Q: The target is the anti-sigma factor antagonist from Amycolatopsis thermoflava: MEGSERQREWPQDVWDVAAVTVEHVDTIVVVTARGDFDLVTVPRLRAALAQALAGEPSPAVLVVDLTEVTFFGAAAMAALLEAGEIGGESTELRLAASEQSQRFLRIGGLDQIFTLYRSLEGALST

The starting minibinder is: PSAREVYERMERRIRAAIAEIRREDGEPPLESYEPAIAEFIGAGSLDEAEAVLERYLSPDGAERALDRLDQ

Here is the predicted structure of the unmutated complex.
């Protein structure tokens, strides 16, 4: 019997795993995540969040776009909470996520630190 | 609040929600809530979180628990 390994261990396209990008839009920094974020892939998210918050001056607004995330485990939740602590009172924290994902994120406590928006456009237009 | 404080509050709320819903449904309390809490925290989506709750509650009970946690 094959163990838990897939028939093909290495995707031909890295877009099938997890991707994080950081963009600077004026005084807003946008961290965009796509795919599955578990213990293995969360370091990419942590690095992007650290990069986004390390700017001089620190950004006025951090937007984390989770609209294309398919799995967001406990380690990923922790990474966002820690980023909120780093941003403190100097950076306004926003999350973009679908309505169903927002329910999950609220249950995890992220709404205590981030303002939730239904789309990236909504998060950027305020 | 700190990340630690958010997680500690979440653990307390998960325990309370499961215990309260089981009491409402006439079920005995769990012998230990730690497995349910750990499994719930390990979920990576709402569907997975609900599936965890359904192992300890009815499907209706799981939805009621999620509603309490979403407050």
């Amino acid at each position: 019997m094959e163990g838990s390994e897939r028939q093909r261990e290495w995707p031909q396209d890295v877009w099938d795993v997890a991707a994080v990008t950081v963009e600077h839009v004026d005084t807003i920094v946008v961290v965009t995540a796509r795919g599955d974020f578990d213990l293995v892939t969360v370091p990419r998210l942590r690095a992007a969040l650290a990069q986004a918050l390390a700017g001089e001056p620190s950004p006025a607004v951090l937007v984390v776009d989770l609209t294309e995330v398919t799995f967001f485990g406990a380690a990923a939740m922790a990474a966002l909470l820690e980023a909120g602590e780093i941003g403190g009172e100097s950076t306004e924290l926003r999350l973009a996520a679908s309505e169903q994902s927002q329910r999950f994120l609220r249950i995890g406590g992220l709404d205590q630190i981030f303002t939730l928006y239904r789309s990236l456009e909504g998060a950027l237009s305020t | 609040p700190s990340a630690r404080e958010v997680y500690e509050r979440m653990e307390r709320r998960i325990r309370a929600a499961i215990a309260e819903i089981r009491r409402e449904d006439g079920e005995p309390p769990l012998e230990s809530y730690e497995p349910a809490i750990a499994e719930f925290i390990g979920a990576g989506s709402l569907d997975e979180a609900e599936a965890v709750l359904e192992r300890y509650l009815s499907p209706d009970g799981a939805e009621r628990a999620l509603d309490r946690l979403d407050q």

All structures and outcomes here come from computation, not experiment.

Do alanine in place of the binder's Ser45 and asparagine in place of its Glu63 give the target a stronger partner?

A: No, a weaker one is predicted. Loop position 45 only grazes target Phe104 either way, but Asn63, in helix 4, loses glutamate's salt bridge to target Arg103. That missing charge is the likelier cause.

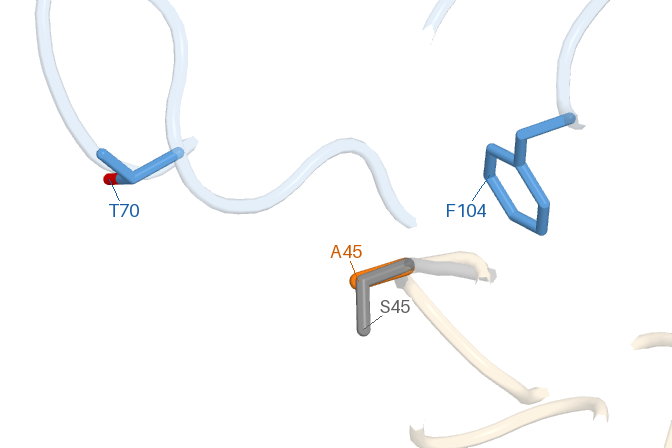
Alanine (orange) in place of Ser45 (gray), near target Thr70 and Phe104 (blue). Here and below, any dashes link polar atoms that lie close in one sampled model; only those that persist from model to model count as bonds in the text.

Q: How do isoleucine in place of Val6 and leucine in place of Met10 affect affinity?

A: Positively, in the prediction, so this becomes the current lead. Both sit in helix 1. Ile6 keeps target Leu81 and trades Gly109 for Gln112 and Ile113, while position 10 shifts from target Gly108 to Ile107. Better hydrophobic packing may outweigh a hydrogen bond lost between binder Tyr7 and the backbone of target Ala78.

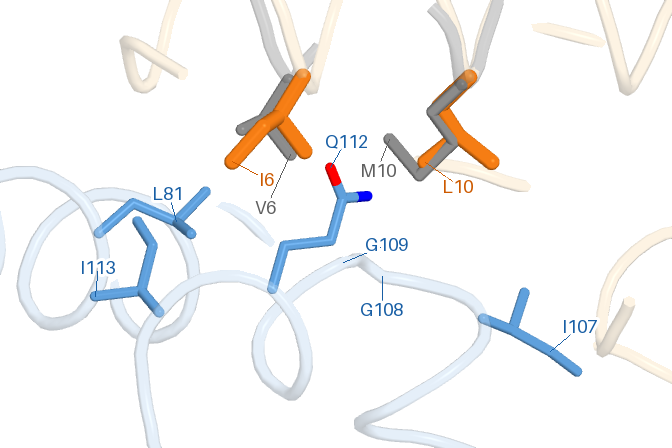
Isoleucine and leucine in place of Val6 and Met10, near target Leu81, Ile107 and Ile113.

Q: Do leucine in place of Ser45 and arginine in place of Leu46 make the binder less effective?

A: Yes, far less effective, by prediction. Leu46, in helix 3, rests against target Arg103 and Phe104, and the variant cannot be placed reliably. Arginine there may repel Arg103.

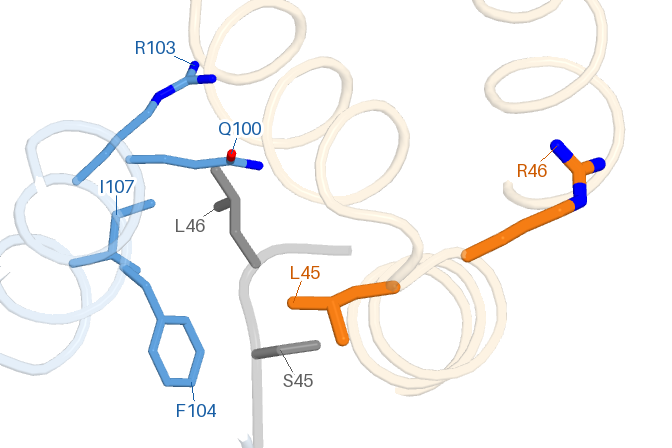
Leucine and arginine in place of Ser45 and Leu46, overlaid on the earlier pose near target Arg103 and Phe104.

Q: Do lysine in place of Glu48 and methionine in place of Asp70 make a stronger partner than the current lead?

A: No, a much weaker one is expected. In the lead, Glu48 in helix 3 touches target Phe71, and Asp70 in helix 4 forms salt bridges with target Arg103 and Arg106. No dependable complex emerges, perhaps because methionine cannot pair with those arginines.

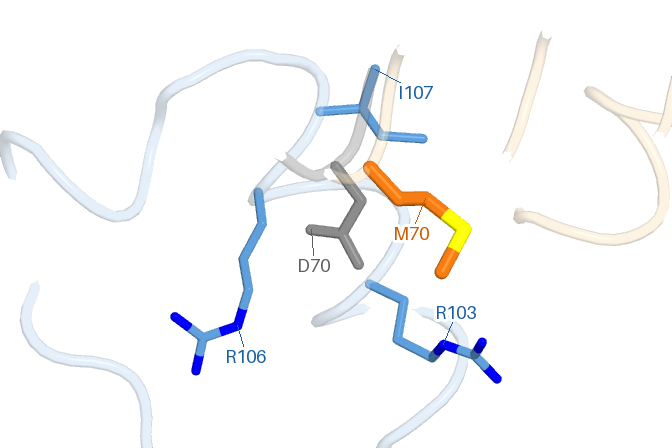
Methionine in place of Asp70, near target Arg103, Arg106 and Ile107.

Q: What is the effect on affinity of histidine in place of Ala43 and isoleucine in place of Leu46?

A: Strongly negative, as modelled, with the binder's placement uncertain. Loop residue Ala43 skims target Phe71 through Ala74, where a ring may not fit. Isoleucine branches nearer the backbone than leucine and might meet target Phe104 poorly.

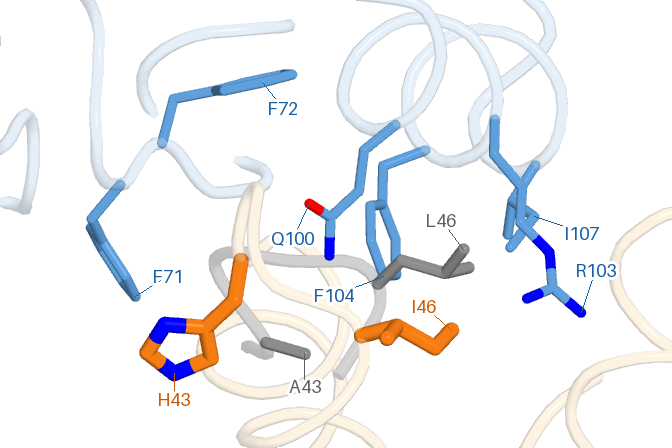
Histidine and isoleucine in place of Ala43 and Leu46, near target Phe71, Phe72 and Phe104.

Q: Is the binder less effective with leucine in place of Pro1 and alanine in place of Leu46?

A: Yes, predicted binding falls sharply. Position 1 makes only glancing contact either way. Ala46 gives up leucine's packing against target Arg103 and Phe104, and a new contact from binder Ala49 to Phe104 apparently cannot compensate.

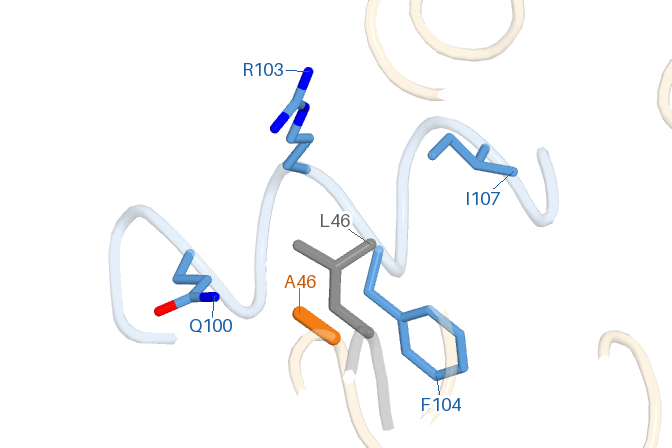
Alanine in place of Leu46, near target Gln100, Arg103 and Phe104.

Q: Does the target gain a stronger partner from glycine in place of Ser45 and alanine in place of Glu63?

A: No, a far weaker one is computed. The salt bridge from position 63 to target Arg103 disappears again, although binder Pro1 and Asp70 gain packing against target Gln112 and Arg103, respectively. Glycine makes little contact and may loosen the loop.

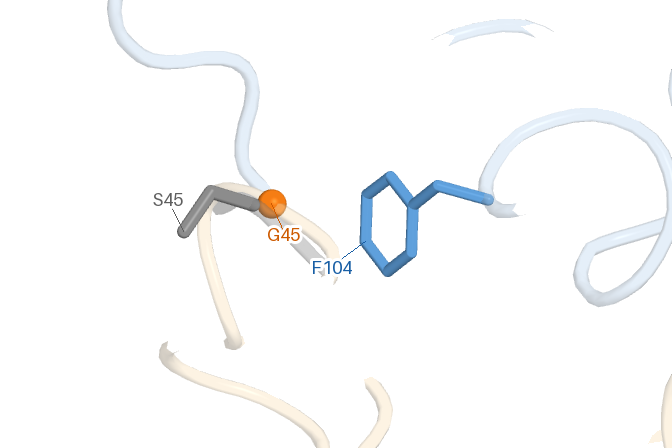
Glycine in place of Ser45, near target Phe104.

Q: Is the effect of threonine in place of Leu66 and aspartate in place of Leu69 positive, negative or null?

A: Very negative for predicted affinity, with no trustworthy arrangement. In the lead's helix 4, Leu69 lies against target Ile107 and Leu66 brushes it. Polar replacements probably suit that hydrophobic side chain poorly.

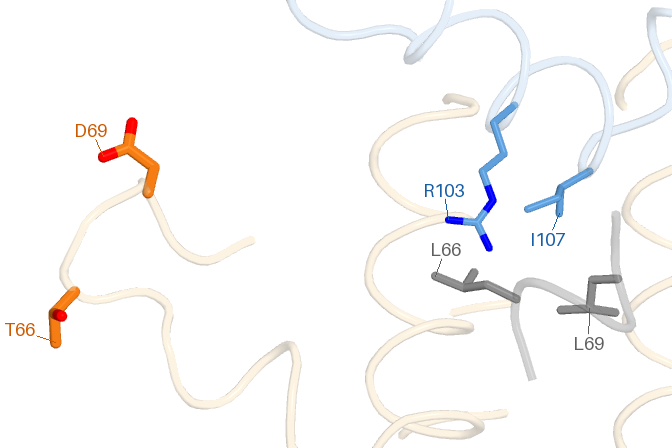
Threonine and aspartate in place of Leu66 and Leu69, overlaid on the earlier pose near target Arg103 and Ile107.

Q: Do methionine in place of Leu10 and alanine in place of Gly44 render the binder less effective?

A: No, about equally effective in the prediction, so the current lead stays. Met10 returns from target Ile107 to Gly108. Loop position 44 moves its backbone hydrogen bond from target Phe72 to Gly73, and binder Ala43 gains one to target Ala74. Losses may offset this: binder Tyr7 no longer bonds to Ala74, and binder Glu48 leaves target Phe71.

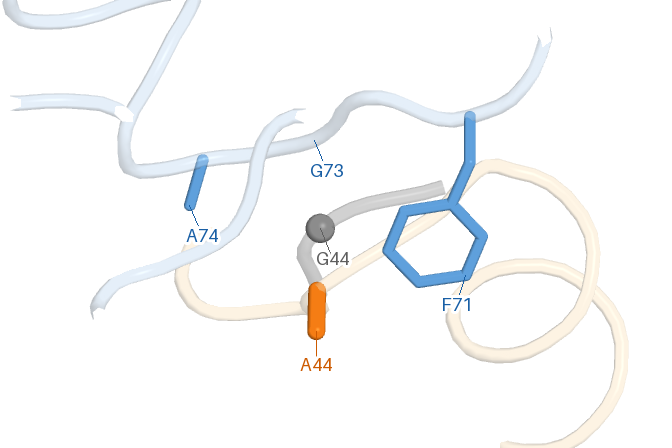
Alanine in place of Gly44, near target Phe71, Gly73 and Ala74, with the old binder overlaid on the new pose.

Q: Do proline in place of Ala3 and proline in place of Asp67 yield a stronger partner?

A: No, a much weaker one is predicted, without a settled binding position. Ala3 normally contacts target Leu81 and Glu85, while Asp67 forms a salt bridge with target Arg103. Proline removes that charge and, lacking a backbone amide hydrogen, may disturb helices 1 and 4.

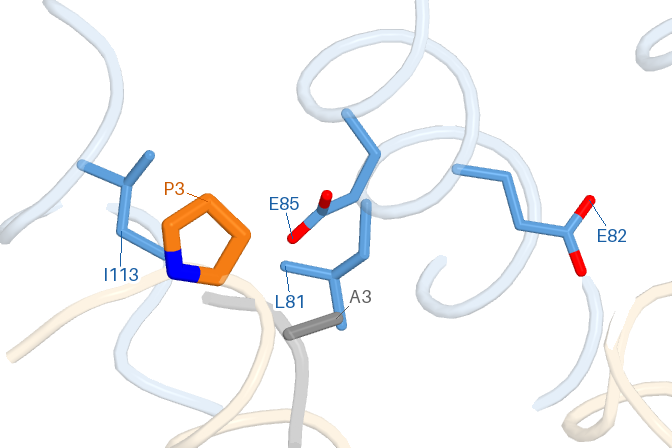
Proline in place of Ala3, near target Leu81 and Glu85.

Q: How does affinity respond to glutamine in place of Glu48 and alanine in place of Asp67?

A: Very negatively, as computed. Gln48 keeps the contact with target Phe71, whereas Ala67 loses the salt bridge to target Arg103. That points to position 67, though this trial does not isolate it.

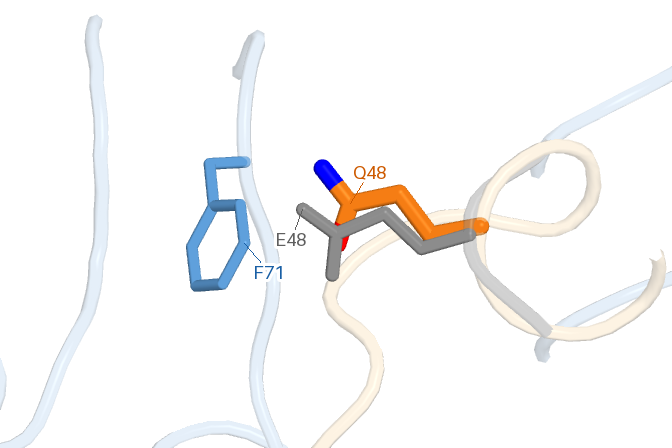
Glutamine in place of Glu48, beside target Phe71.

Q: Do tryptophan in place of Tyr7 and tryptophan in place of Asp70 leave the binder less effective?

A: Yes, far less, by prediction, and no credible complex results. Tyr7, in helix 1, touches target Leu81 and hydrogen-bonds to the backbone of target Ala74. The bulky rings may fit neither site, and Trp70 cannot keep aspartate's salt bridges.

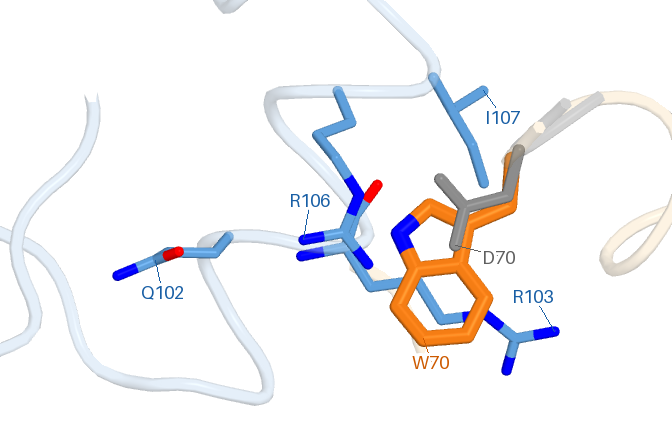
Tryptophan in place of Asp70, overlaid on the earlier pose near target Arg103, Arg106 and Ile107.

Q: Is the binder a stronger partner with leucine in place of Ala43 and phenylalanine in place of Leu46?

A: No, it is expected to be far weaker, and its placement is unreliable. Both mutations stay hydrophobic but add bulk near target Phe104, so crowding is plausible.

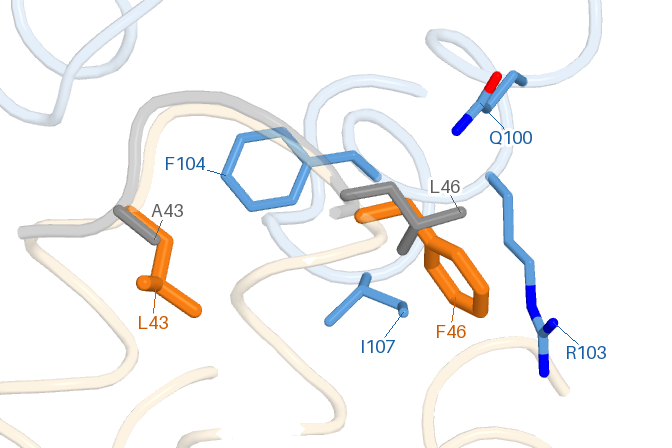
Leucine and phenylalanine in place of Ala43 and Leu46, with target Arg103 and Phe104.

Q: What effect do phenylalanine in place of Leu10 and tryptophan in place of Asp67 have?

A: A large negative one on modelled affinity, leaving the new contacts uncertain. Phenylalanine may be too big where leucine meets target Ile107, and tryptophan removes an acid paired with target Arg103.

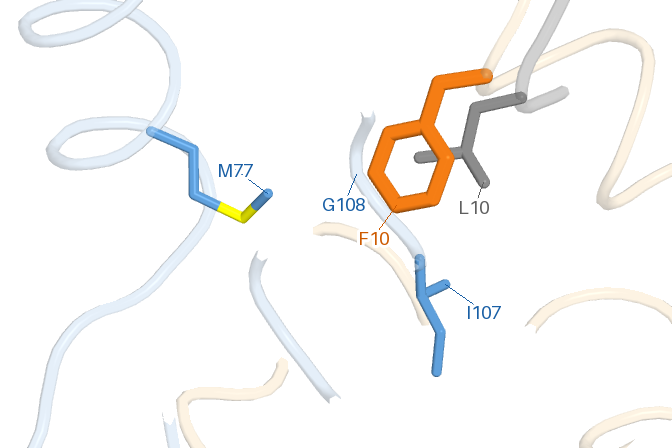
Phenylalanine in place of Leu10, near target Met77, Ile107 and Gly108.

Q: Is binding less effective with glutamate in place of Ala43 and glutamine in place of Asp70?

A: Yes, much less, in a prediction that finds no convincing fit. Glutamate may push a charge against the target loop that alanine skims, and neutral glutamine cannot form salt bridges with target Arg103 and Arg106.

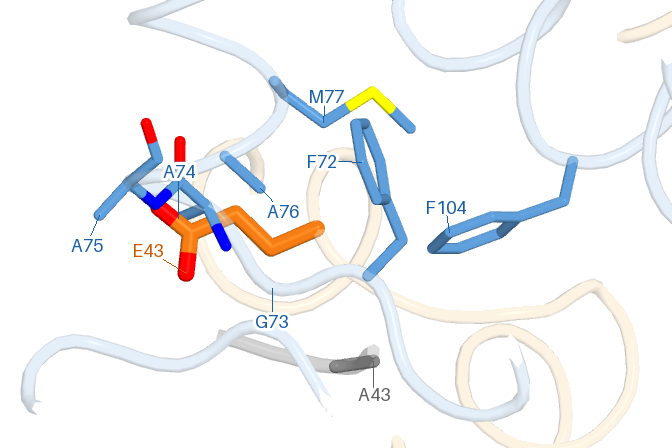
Glutamate in place of Ala43, overlaid on the earlier pose near target Phe72, Gly73 and Ala74.

Q: Do methionine in place of Pro1 and alanine in place of Gly44 give the target a stronger partner?

A: Yes, a stronger one is predicted, and it becomes the current lead. Met1 settles against target Gln112, which proline only grazed. Binder Ala43 and Ala44 make backbone hydrogen bonds to target Ala74 and Gly73, replacing the bond to Phe72. Binder Ala44 and Ser45 take over target Phe71 from Glu48, while binder Tyr7 loses its bond to Ala74.

Ala44 brought no net gain alongside Pro1 and Met10, so neither mutation earns the credit alone.

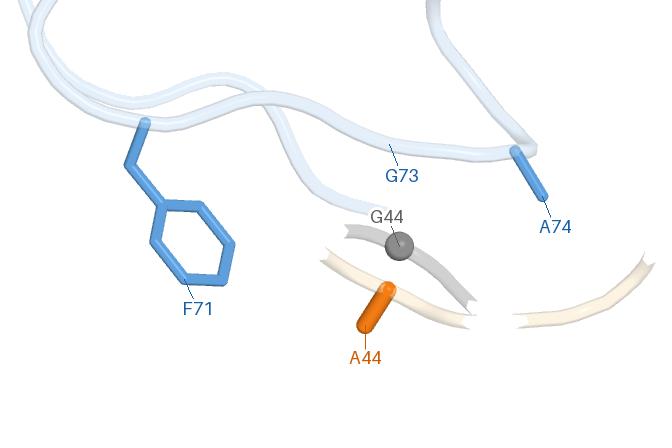
Alanine in place of Gly44, by target Phe71, Gly73 and Ala74, with the old binder superimposed on the new pose.

Q: Is the effect of arginine in place of Met1 and lysine in place of Ala44 positive, negative or null?

A: Strongly negative for computed affinity. Arg1 loses the packing against target Gln112. Lys44 leaves target Phe71 and bonds to the backbone of Phe72 instead of Gly73, while binder Ala43 loses its bond to target Ala74. Long, charged side chains seem to undo the closer fit.

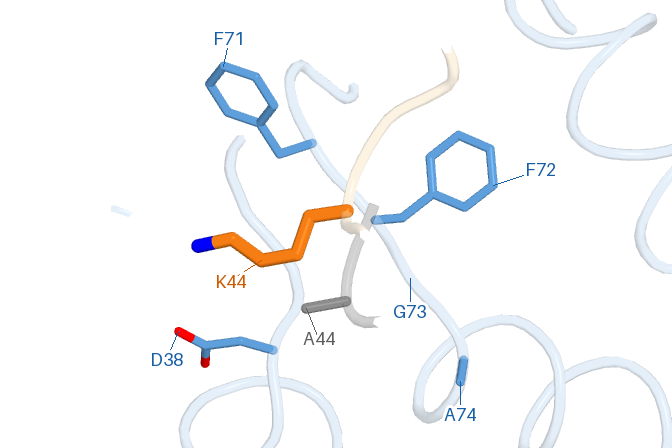
Lysine in place of Ala44, near target Phe71, Phe72 and Gly73.

Q: Which design is best overall?

A: The predictions favor the one carrying Met1, Ile6, Leu10 and Ala44, whose interface is confidently modelled: MSAREIYERLERRIRAAIAEIRREDGEPPLESYEPAIAEFIGAASLDEAEAVLERYLSPDGAERALDRLDQ

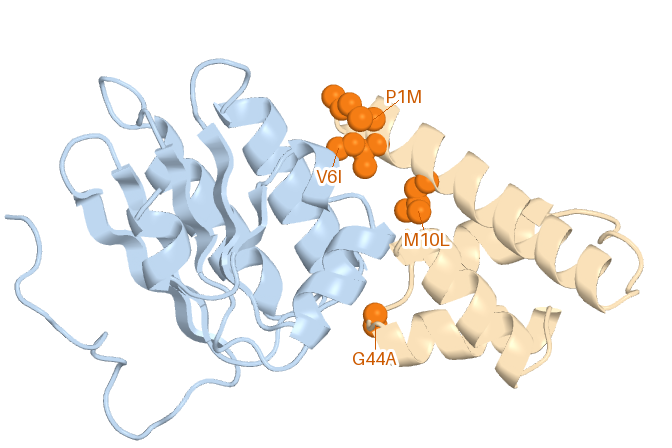
The final complex, with the target pale blue, the binder pale orange and side chains changed from the start as orange spheres.

Q: What does this target want from a binder?

A: The mutations came in pairs, so individual preferences are inferred. The predictions favor acids at binder positions 63, 67 and 70, facing target Arg103 and, for Asp70, also Arg106. They favor moderately sized hydrophobic side chains too: Ile6 against target Leu81, Leu10 by target Gly108, Leu46 against target Phe104, and Leu66 and Leu69 joining Phe40 around target Ile107. Small alanines at 43 and 44 appear to let the binder's backbone pair with target Ala74 and Gly73. Binder Ala3 and Tyr7 add cover for target Leu81, and Met1 reaches target Gln112.

They disfavor neutralizing those acids, replacing Leu46, enlarging Ala43, making Leu66 and Leu69 polar, placing positive charges at 1 and 44, and introducing prolines or bulkier rings along the contacting helices.